Learning a nanobody interface, mutant by mutant

The target is an ArnR1-like winged helix-turn-helix domain-containing protein from Sulfolobus acidocaldarius: MRRKKRSSIQIVISILEGCRSGVKKTKLLYVTNLSSRPFYKYMKVLEESGLIYFEPSTREYILAPKGRNVLEKSKRYLELLEQLDKIRPDITDLIDRVKEDKRKGK

The starting nanobody, numbered sequentially rather than by an antibody scheme, is: QVQLQESGGGLVQPGGSLRLSCAASGSISSIDVTGWYRQVPGKERELVATIDSDGDKLFADSARGRFTISRGNAKNTVYLQMNNLKPEDTAVYYCWSMIDYPSDPDTWGQGTQVTVSS

Here is the predicted structure of the unmutated complex.
Amino acid sequence: MRRKKRSSIQIVISILEGCRSGVKKTKLLYVTNLSSRPFYKYMKVLEESGLIYFEPSTREYILAPKGRNVLEKSKRYLELLEQLDKIRPDITDLIDRVKEDKRKGK
Amino acid sequence: QVQLQESGGGLVQPGGSLRLSCAASGSISSIDVTGWYRQVPGKERELVATIDSDGDKLFADSARGRFTISRGNAKNTVYLQMNNLKPEDTAVYYCWSMIDYPSDPDTWGQGTQVTVSS
């Protein structure tokens, strides 16, 4: 359940997924449910990073090859975070012991 | 600069219909997209429908099949026809527009209340 904040990577994935087969900005605005100002901030960064590009003849955004690579890595990253959360209880005691010694400058 | 004025809101029974109008004035030739958002108190605004300068339309899933969007004869007015209204459609409806270049802030109308009461 999402309230006031979505993670930036979830927003990036939504945009890159939408751009797989070319998409108009209104569809991206809809699927991200962003207001226009934060939406254009994401789009500017993604374009400047070479992940997507704008095609003037169709007025669509298209996923670049670099963007396809980043999309797959981003999905993998979220999968790994989920797996890490599954094993966190197994190592909680170890982490607590390490934190107990942290202030000693180790 | 673009100014937007909505009209057509009101009270309607479930299953009923309303037509919202949005009249644009000012630098209307710079508008790329015109459309409608709605907001239930305590929630974020959500997109309902858009029509772009090419006439391409987009509808939110909640609106698809029940709402239509069209442009008037003078092309400075956009209509949202809302059919088969449900209580969950109750919201303040805002006309909204965006210019394509540069990425400037949106223009919003003042909003019109739509109430669907059982």

All structures and outcomes here are computed predictions, not laboratory measurements.

In the starting binder, our first baseline, Asp32 in CDR1 forms salt bridges with the target's Lys25 and Arg59. In CDR3, Trp96 rests against target Leu29 and Asp106 hydrogen-bonds to target Ser36. Does the mutant Asp32→Trp, Trp96→Leu, Asp106→Gln represent an improvement in binding? No, the prediction is a large regression. No reliable bound arrangement emerges, perhaps because two negative charges and an aromatic contact disappear together.

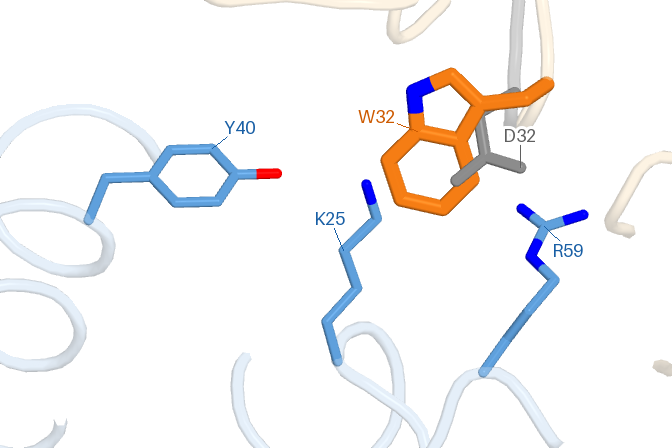
Asp32→Trp laid onto the baseline pose, with the old side chain gray, the new one orange, and target Lys25, Tyr40 and Arg59 blue. Dashes in these pictures mark polar contacts in a single prediction; the text goes by what most predictions agree on, which may be fewer bonds.

The binder's Val33 in CDR1 touches target Thr26, and Leu58 in CDR2 lies against target Lys27 and Tyr30. Do Val33→Ile and Leu58→Tyr reduce affinity? No, predicted affinity seems steady, and the baseline stays. The binder shifts, with Ile33 meeting target Lys25 and Leu29 and Tyr58 adding target Thr26. Losses elsewhere, including Asp32's bridge to target Arg59, may offset these gains.

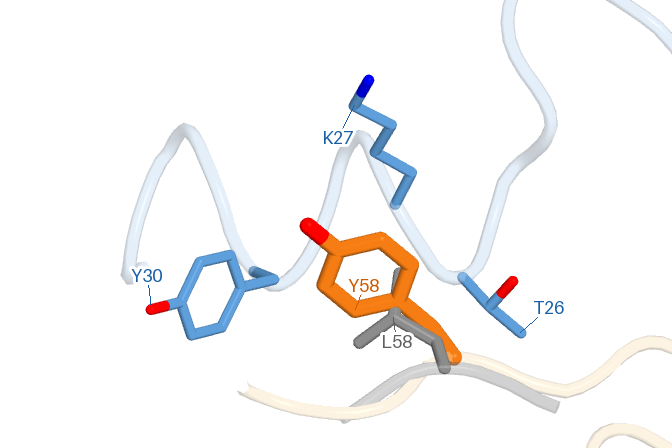
Leu58→Tyr beside target Thr26, Lys27 and Tyr30.

Leu58 contacts the target's Lys27 and Tyr30, while in CDR3 Pro105 leans on target Arg37 and Tyr101 has no lasting partner. Can Leu58→Val, Tyr101→Phe and Pro105→Leu be regarded as beneficial? No, they are predicted to be highly detrimental. The binder's placement becomes uncertain. Valine may reach the target helix poorly, and losing proline may loosen CDR3.

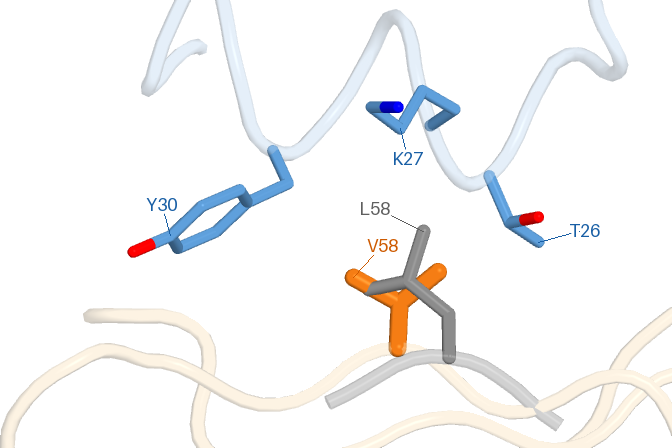
Leu58→Val beside target Thr26, Lys27 and Tyr30.

Val33 touches target Thr26, and Asp52 in CDR2 pairs with target Lys24. Suppose Val33→Ala and Asp52→Glu are introduced: what happens to binding? Probably little, by this prediction, so neither is kept. Ala33 only grazes Thr26, but the longer Glu52 hydrogen-bonds to it and bridges to target Arg59, which may compensate.

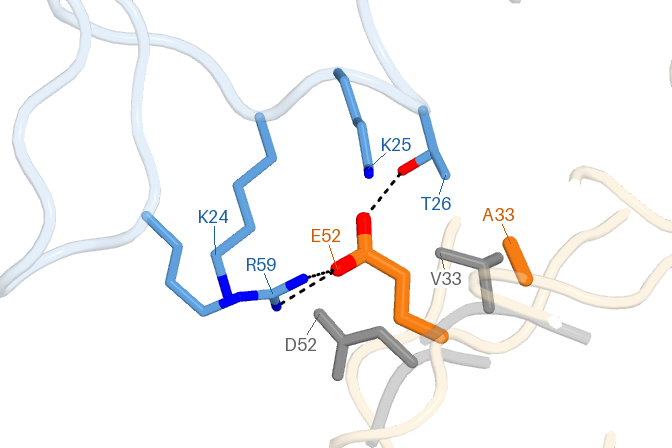
Asp52→Glu and Val33→Ala with target Lys24, Lys25, Thr26 and Arg59.

Asp32 pairs with the target's Lys25 and Arg59 and Asp52 with its Lys24, while Thr50 in CDR2 brushes its Thr26. Do Asp32→Tyr, Thr50→Asn and Asp52→Tyr improve binding, or are they a liability? They are a severe predicted liability. No dependable complex appears, plausibly because bulky neutral rings cannot replace acids against a positive patch.

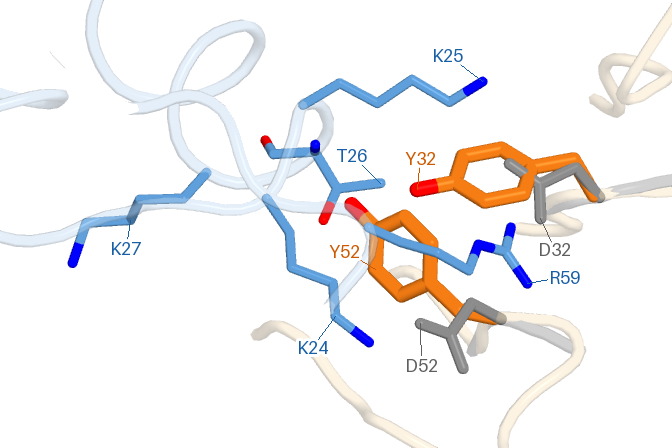
Asp32→Tyr and Asp52→Tyr laid onto the baseline pose, near target Lys24, Lys25 and Arg59.

Val33 and Leu58 both contact the target helix bearing Thr26 and Tyr30, whereas Ser103 in CDR3 makes no consistent contact. Is the Val33→Tyr, Leu58→Val, Ser103→Val version a better binder than the baseline? No, it is modelled as a far poorer one, with no clear docking position. Tyrosine may crowd position 33 while valine falls short at 58.

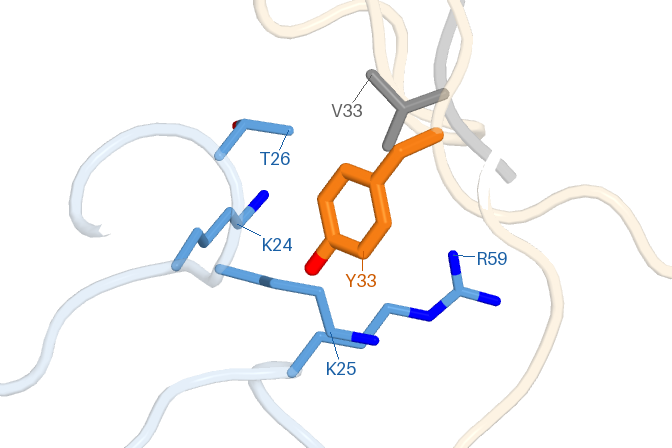
Val33→Tyr among target Lys24, Lys25, Thr26 and Arg59.

Asp56 in CDR2 forms a salt bridge with target Lys24, Val33 meets target Thr26, and Tyr101 lacks a regular partner. Does Val33→Leu with Asp56→Gln and Tyr101→Leu represent an improvement? No, a regression is predicted. The new contacts cannot be trusted, but the lost charge at 56 or leucine's different shape at 33 could be responsible.

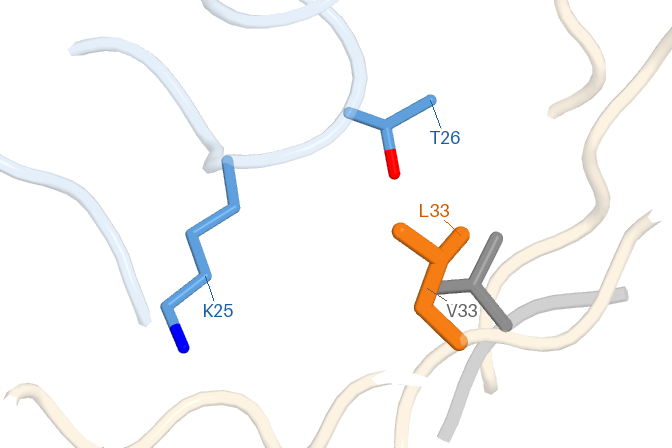
Val33→Leu beside target Lys25 and Thr26.

Between them, Asp32 and Asp52 engage the target's Lys24, Lys25 and Arg59, while Ser103 holds nothing steadily. Do Asp32→Arg, Asp52→Asn and Ser103→Lys reduce affinity? Yes, computed affinity seems to fall sharply. The binder finds no convincing position, and repulsion between Arg32 and this basic patch is one likely cause.

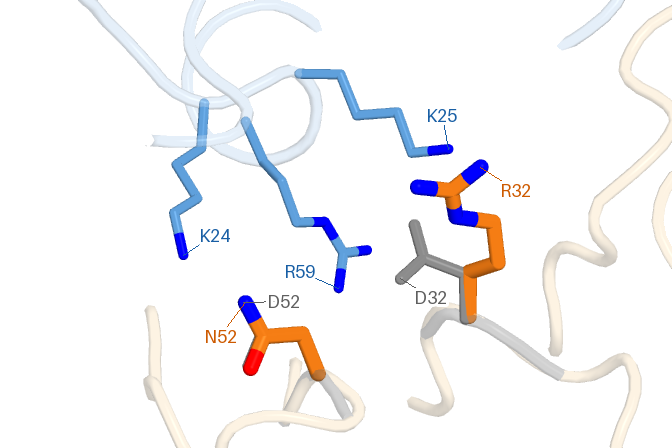
Asp32→Arg and Asp52→Asn laid onto the baseline pose, with target Lys24, Lys25 and Arg59.

Met98 in CDR3 nestles among target Lys25, Leu29 and Tyr40. Trp96 also meets Leu29, and Leu58 covers target Lys27 and Tyr30. Can Leu58→Gln, Trp96→Gln and Met98→Arg be regarded as beneficial? No, they are strongly detrimental in the model, leaving the complex ill defined. Polar side chains probably make poor partners for the greasy surface around Leu29 and Tyr30.

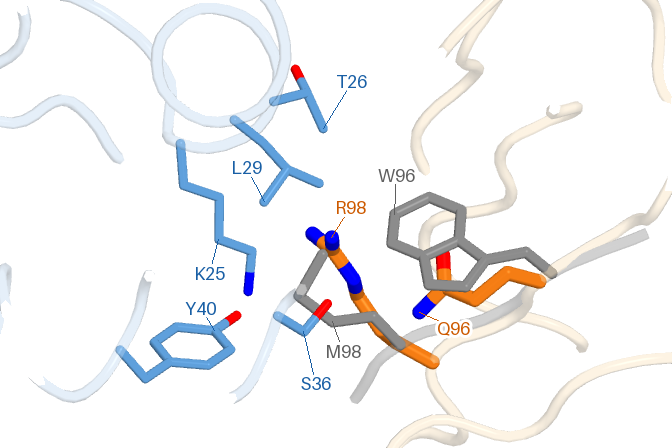
Met98→Arg and Trp96→Gln laid onto the baseline pose, near target Lys25, Leu29 and Tyr40.

Ser53 in CDR2 hydrogen-bonds to target Arg59, Trp96 covers target Leu29, and Ser103 has no stable contact. Suppose Ser53→Gly, Trp96→Gln and Ser103→Met are introduced: what happens? Binding is expected to weaken greatly, and no trustworthy pose results. Losing the tryptophan ring is again a suspect, though these substitutions cannot be separated.

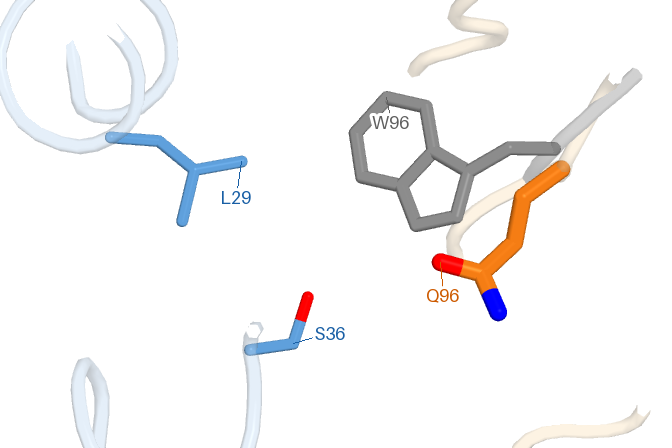
Trp96→Gln laid onto the baseline pose, with target Leu29 and Ser36.

Asp100 in CDR3 forms a salt bridge with target Lys25, Val33 touches target Thr26, and Leu58 meets target Lys27 and Tyr30. Do Val33→Ile, Leu58→Tyr and Asp100→Arg improve binding, or are they a liability? They improve predicted binding, and all three enter the baseline. The pose shifts, with Ile33 against target Lys25 and Leu29, and Tyr58 across target Thr26, Lys27 and Tyr30. That pair alone is neutral, so Asp100→Arg makes the difference in this setting. The contacts do not explain why, since Arg100 gives up the bridge and only skims target Tyr40.

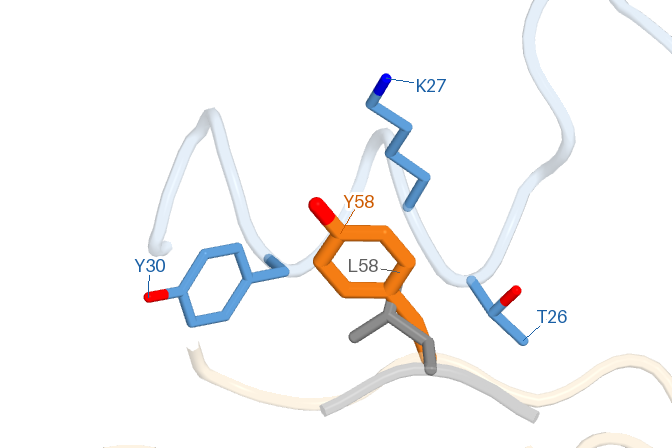
Leu58→Tyr with target Thr26, Lys27 and Tyr30.

Asp32 now bridges to target Lys25 and hydrogen-bonds to target Tyr40, while Tyr58 spans target Thr26, Lys27 and Tyr30. Is the Asp32→Ser, Tyr58→His version a better binder than this baseline? No, it is predicted to be far poorer and cannot be placed reliably. Serine cannot form the salt bridge, and histidine's smaller, more polar ring may cover the helix less well.

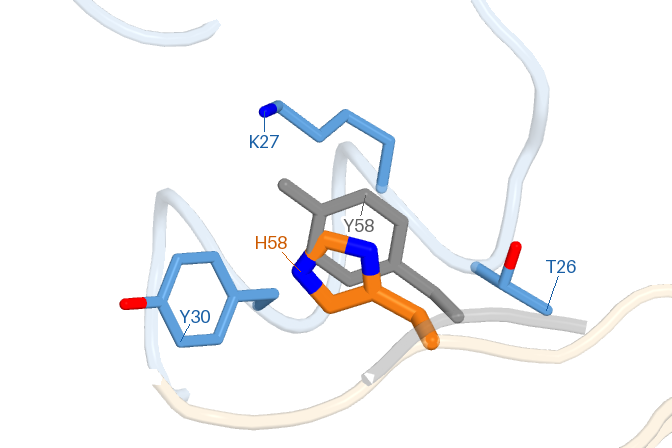
Tyr58→His beside target Thr26, Lys27 and Tyr30.

While Tyr58 lies along that helix, the binder's Asp106 hydrogen-bonds to both the backbone and side chain of target Ser36. Does Tyr58→Ile with Asp106→Glu represent an improvement? No, the computed result is a large regression, with the docking unresolved. Glutamate preserves the charge, so shape is the likelier problem, whether extra length at 106 or branching near the backbone at 58.

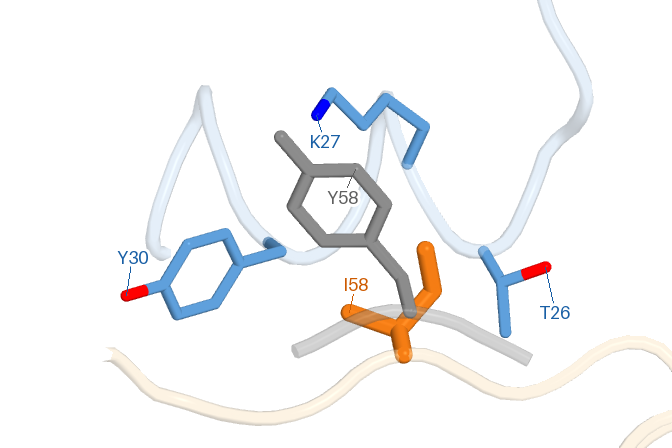
Tyr58→Ile beside target Thr26, Lys27 and Tyr30.

In CDR3, Arg100 skims target Tyr40 and Asp104 forms a salt bridge with target Arg37. Do Arg100→Pro and Asp104→Ala reduce affinity? No, predicted affinity seems to increase, and this mutant becomes the baseline. Pro100 settles against Tyr40, while Ala104 lightly brushes target Ser36 and Arg37. The binder's Ile99 gains a backbone hydrogen bond to Ser36 as Asp106 loses its bond to that side chain. The loop may fit better, but neither substitution can take sole credit.

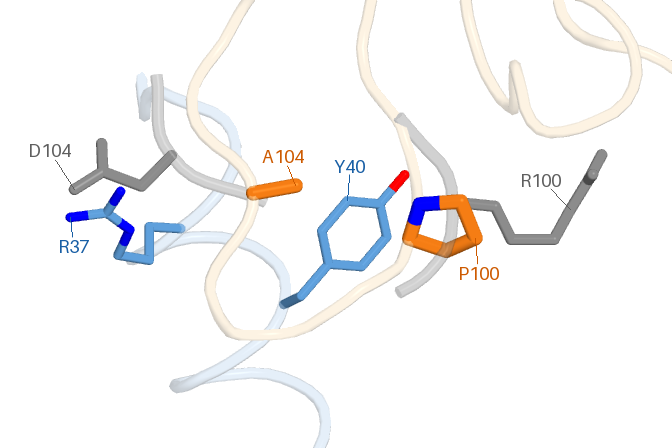
Asp104→Ala and Arg100→Pro with target Arg37 and Tyr40.

Asp56 now bridges to the target's Lys24 and Arg59, Asp32 holds its Lys25 and Tyr40, and Tyr58 covers its Thr26, Lys27 and Tyr30. Can Asp32→Ser, Asp56→Tyr and Tyr58→His be regarded as beneficial? No, they are modelled as very detrimental. No credible complex remains, probably in part because two acids are withdrawn from the basic patch.

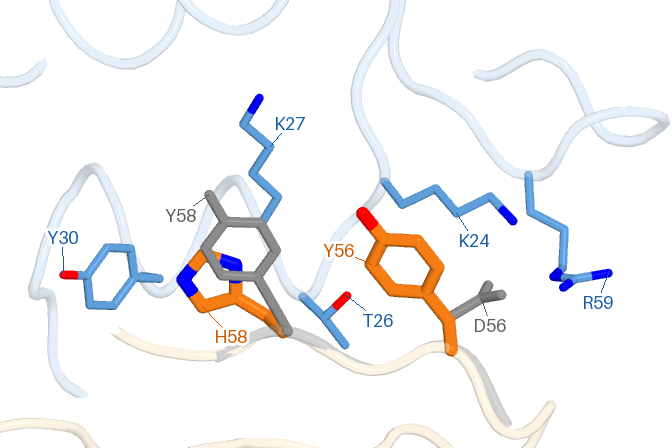
Asp56→Tyr and Tyr58→His laid onto the baseline pose, near target Lys24, Tyr30 and Arg59.

Asp52 sits against target Lys25 and Thr26, Ile99 has its backbone bond to target Ser36, and Ser103 grazes target Arg37. Suppose Asp52→Leu, Ile99→Phe and Ser103→Ala are introduced: what happens? Predicted binding weakens greatly, and the binder's position becomes doubtful. Leucine may suit the polar surroundings of 52 badly, and phenylalanine may disturb CDR3.

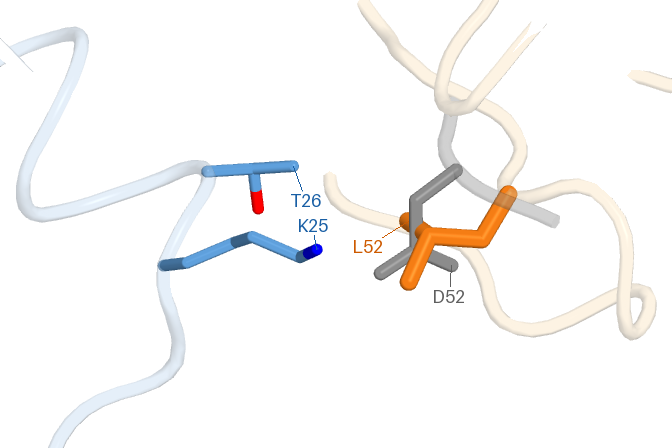
Asp52→Leu beside target Lys25 and Thr26.

Along CDR3, Ile99 bonds to target Ser36, Pro100 rests on target Tyr40, and Ser103 just reaches target Arg37. Do Ile99→Val, Pro100→Arg and Ser103→Pro improve binding, or are they a liability? They improve predicted binding and are carried forward. Arg100 lies against Tyr40, Val99 and Pro103 make only glancing contact, and the binder's Ala104 takes over from position 99 in forming a backbone bond to Ser36. Pro103 may stiffen a favorable loop shape, though its effect is not isolated.

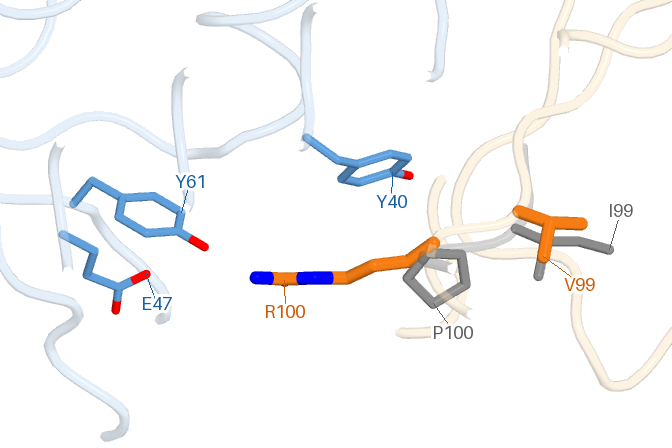
Pro100→Arg and Ile99→Val with target Tyr40, Glu47 and Tyr61.

This mutant is the best design overall, carrying Val33→Ile, Leu58→Tyr, Ile99→Val, Asp100→Arg, Ser103→Pro and Asp104→Ala. It is predicted to bind far better than the start, although its modelled interface carries only moderate confidence.

Its sequence is: QVQLQESGGGLVQPGGSLRLSCAASGSISSIDITGWYRQVPGKERELVATIDSDGDKYFADSARGRFTISRGNAKNTVYLQMNNLKPEDTAVYYCWSMVRYPPAPDTWGQGTQVTVSS

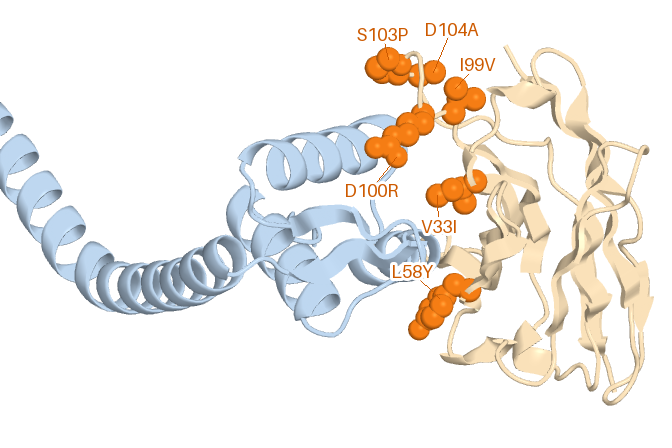
The whole complex, with the target pale blue, the binder pale orange, and side chains that differ from the start as orange spheres.

What, then, does this target want? The predictions favor acids at binder positions 32, 52 and 56, facing the target's Lys24, Lys25 and Arg59, with glutamate tolerated at 52 alongside Ala33. They favor hydrophobic cover for the target's Leu29, Tyr30, Phe39 and Tyr40, supplied by the binder's Ile33, Tyr58, Trp96 and Met98 with framework Leu47 and Ala60. In CDR3 they favor Asp106 at target Ser36, arginine or proline at 100 near target Tyr40, and a loop carrying Val99, Pro103 and Ala104. Not every salt bridge needs keeping, since those at 100 and 104 vanish in improved mutants.

The warnings come from combined substitutions, so each is tentative. The predictions disfavor removing the acid at binder positions 32, 52 or 56, placing leucine or tyrosine at 33, using valine, isoleucine, glutamine or histidine at 58, and replacing Trp96, Met98 or Asp106.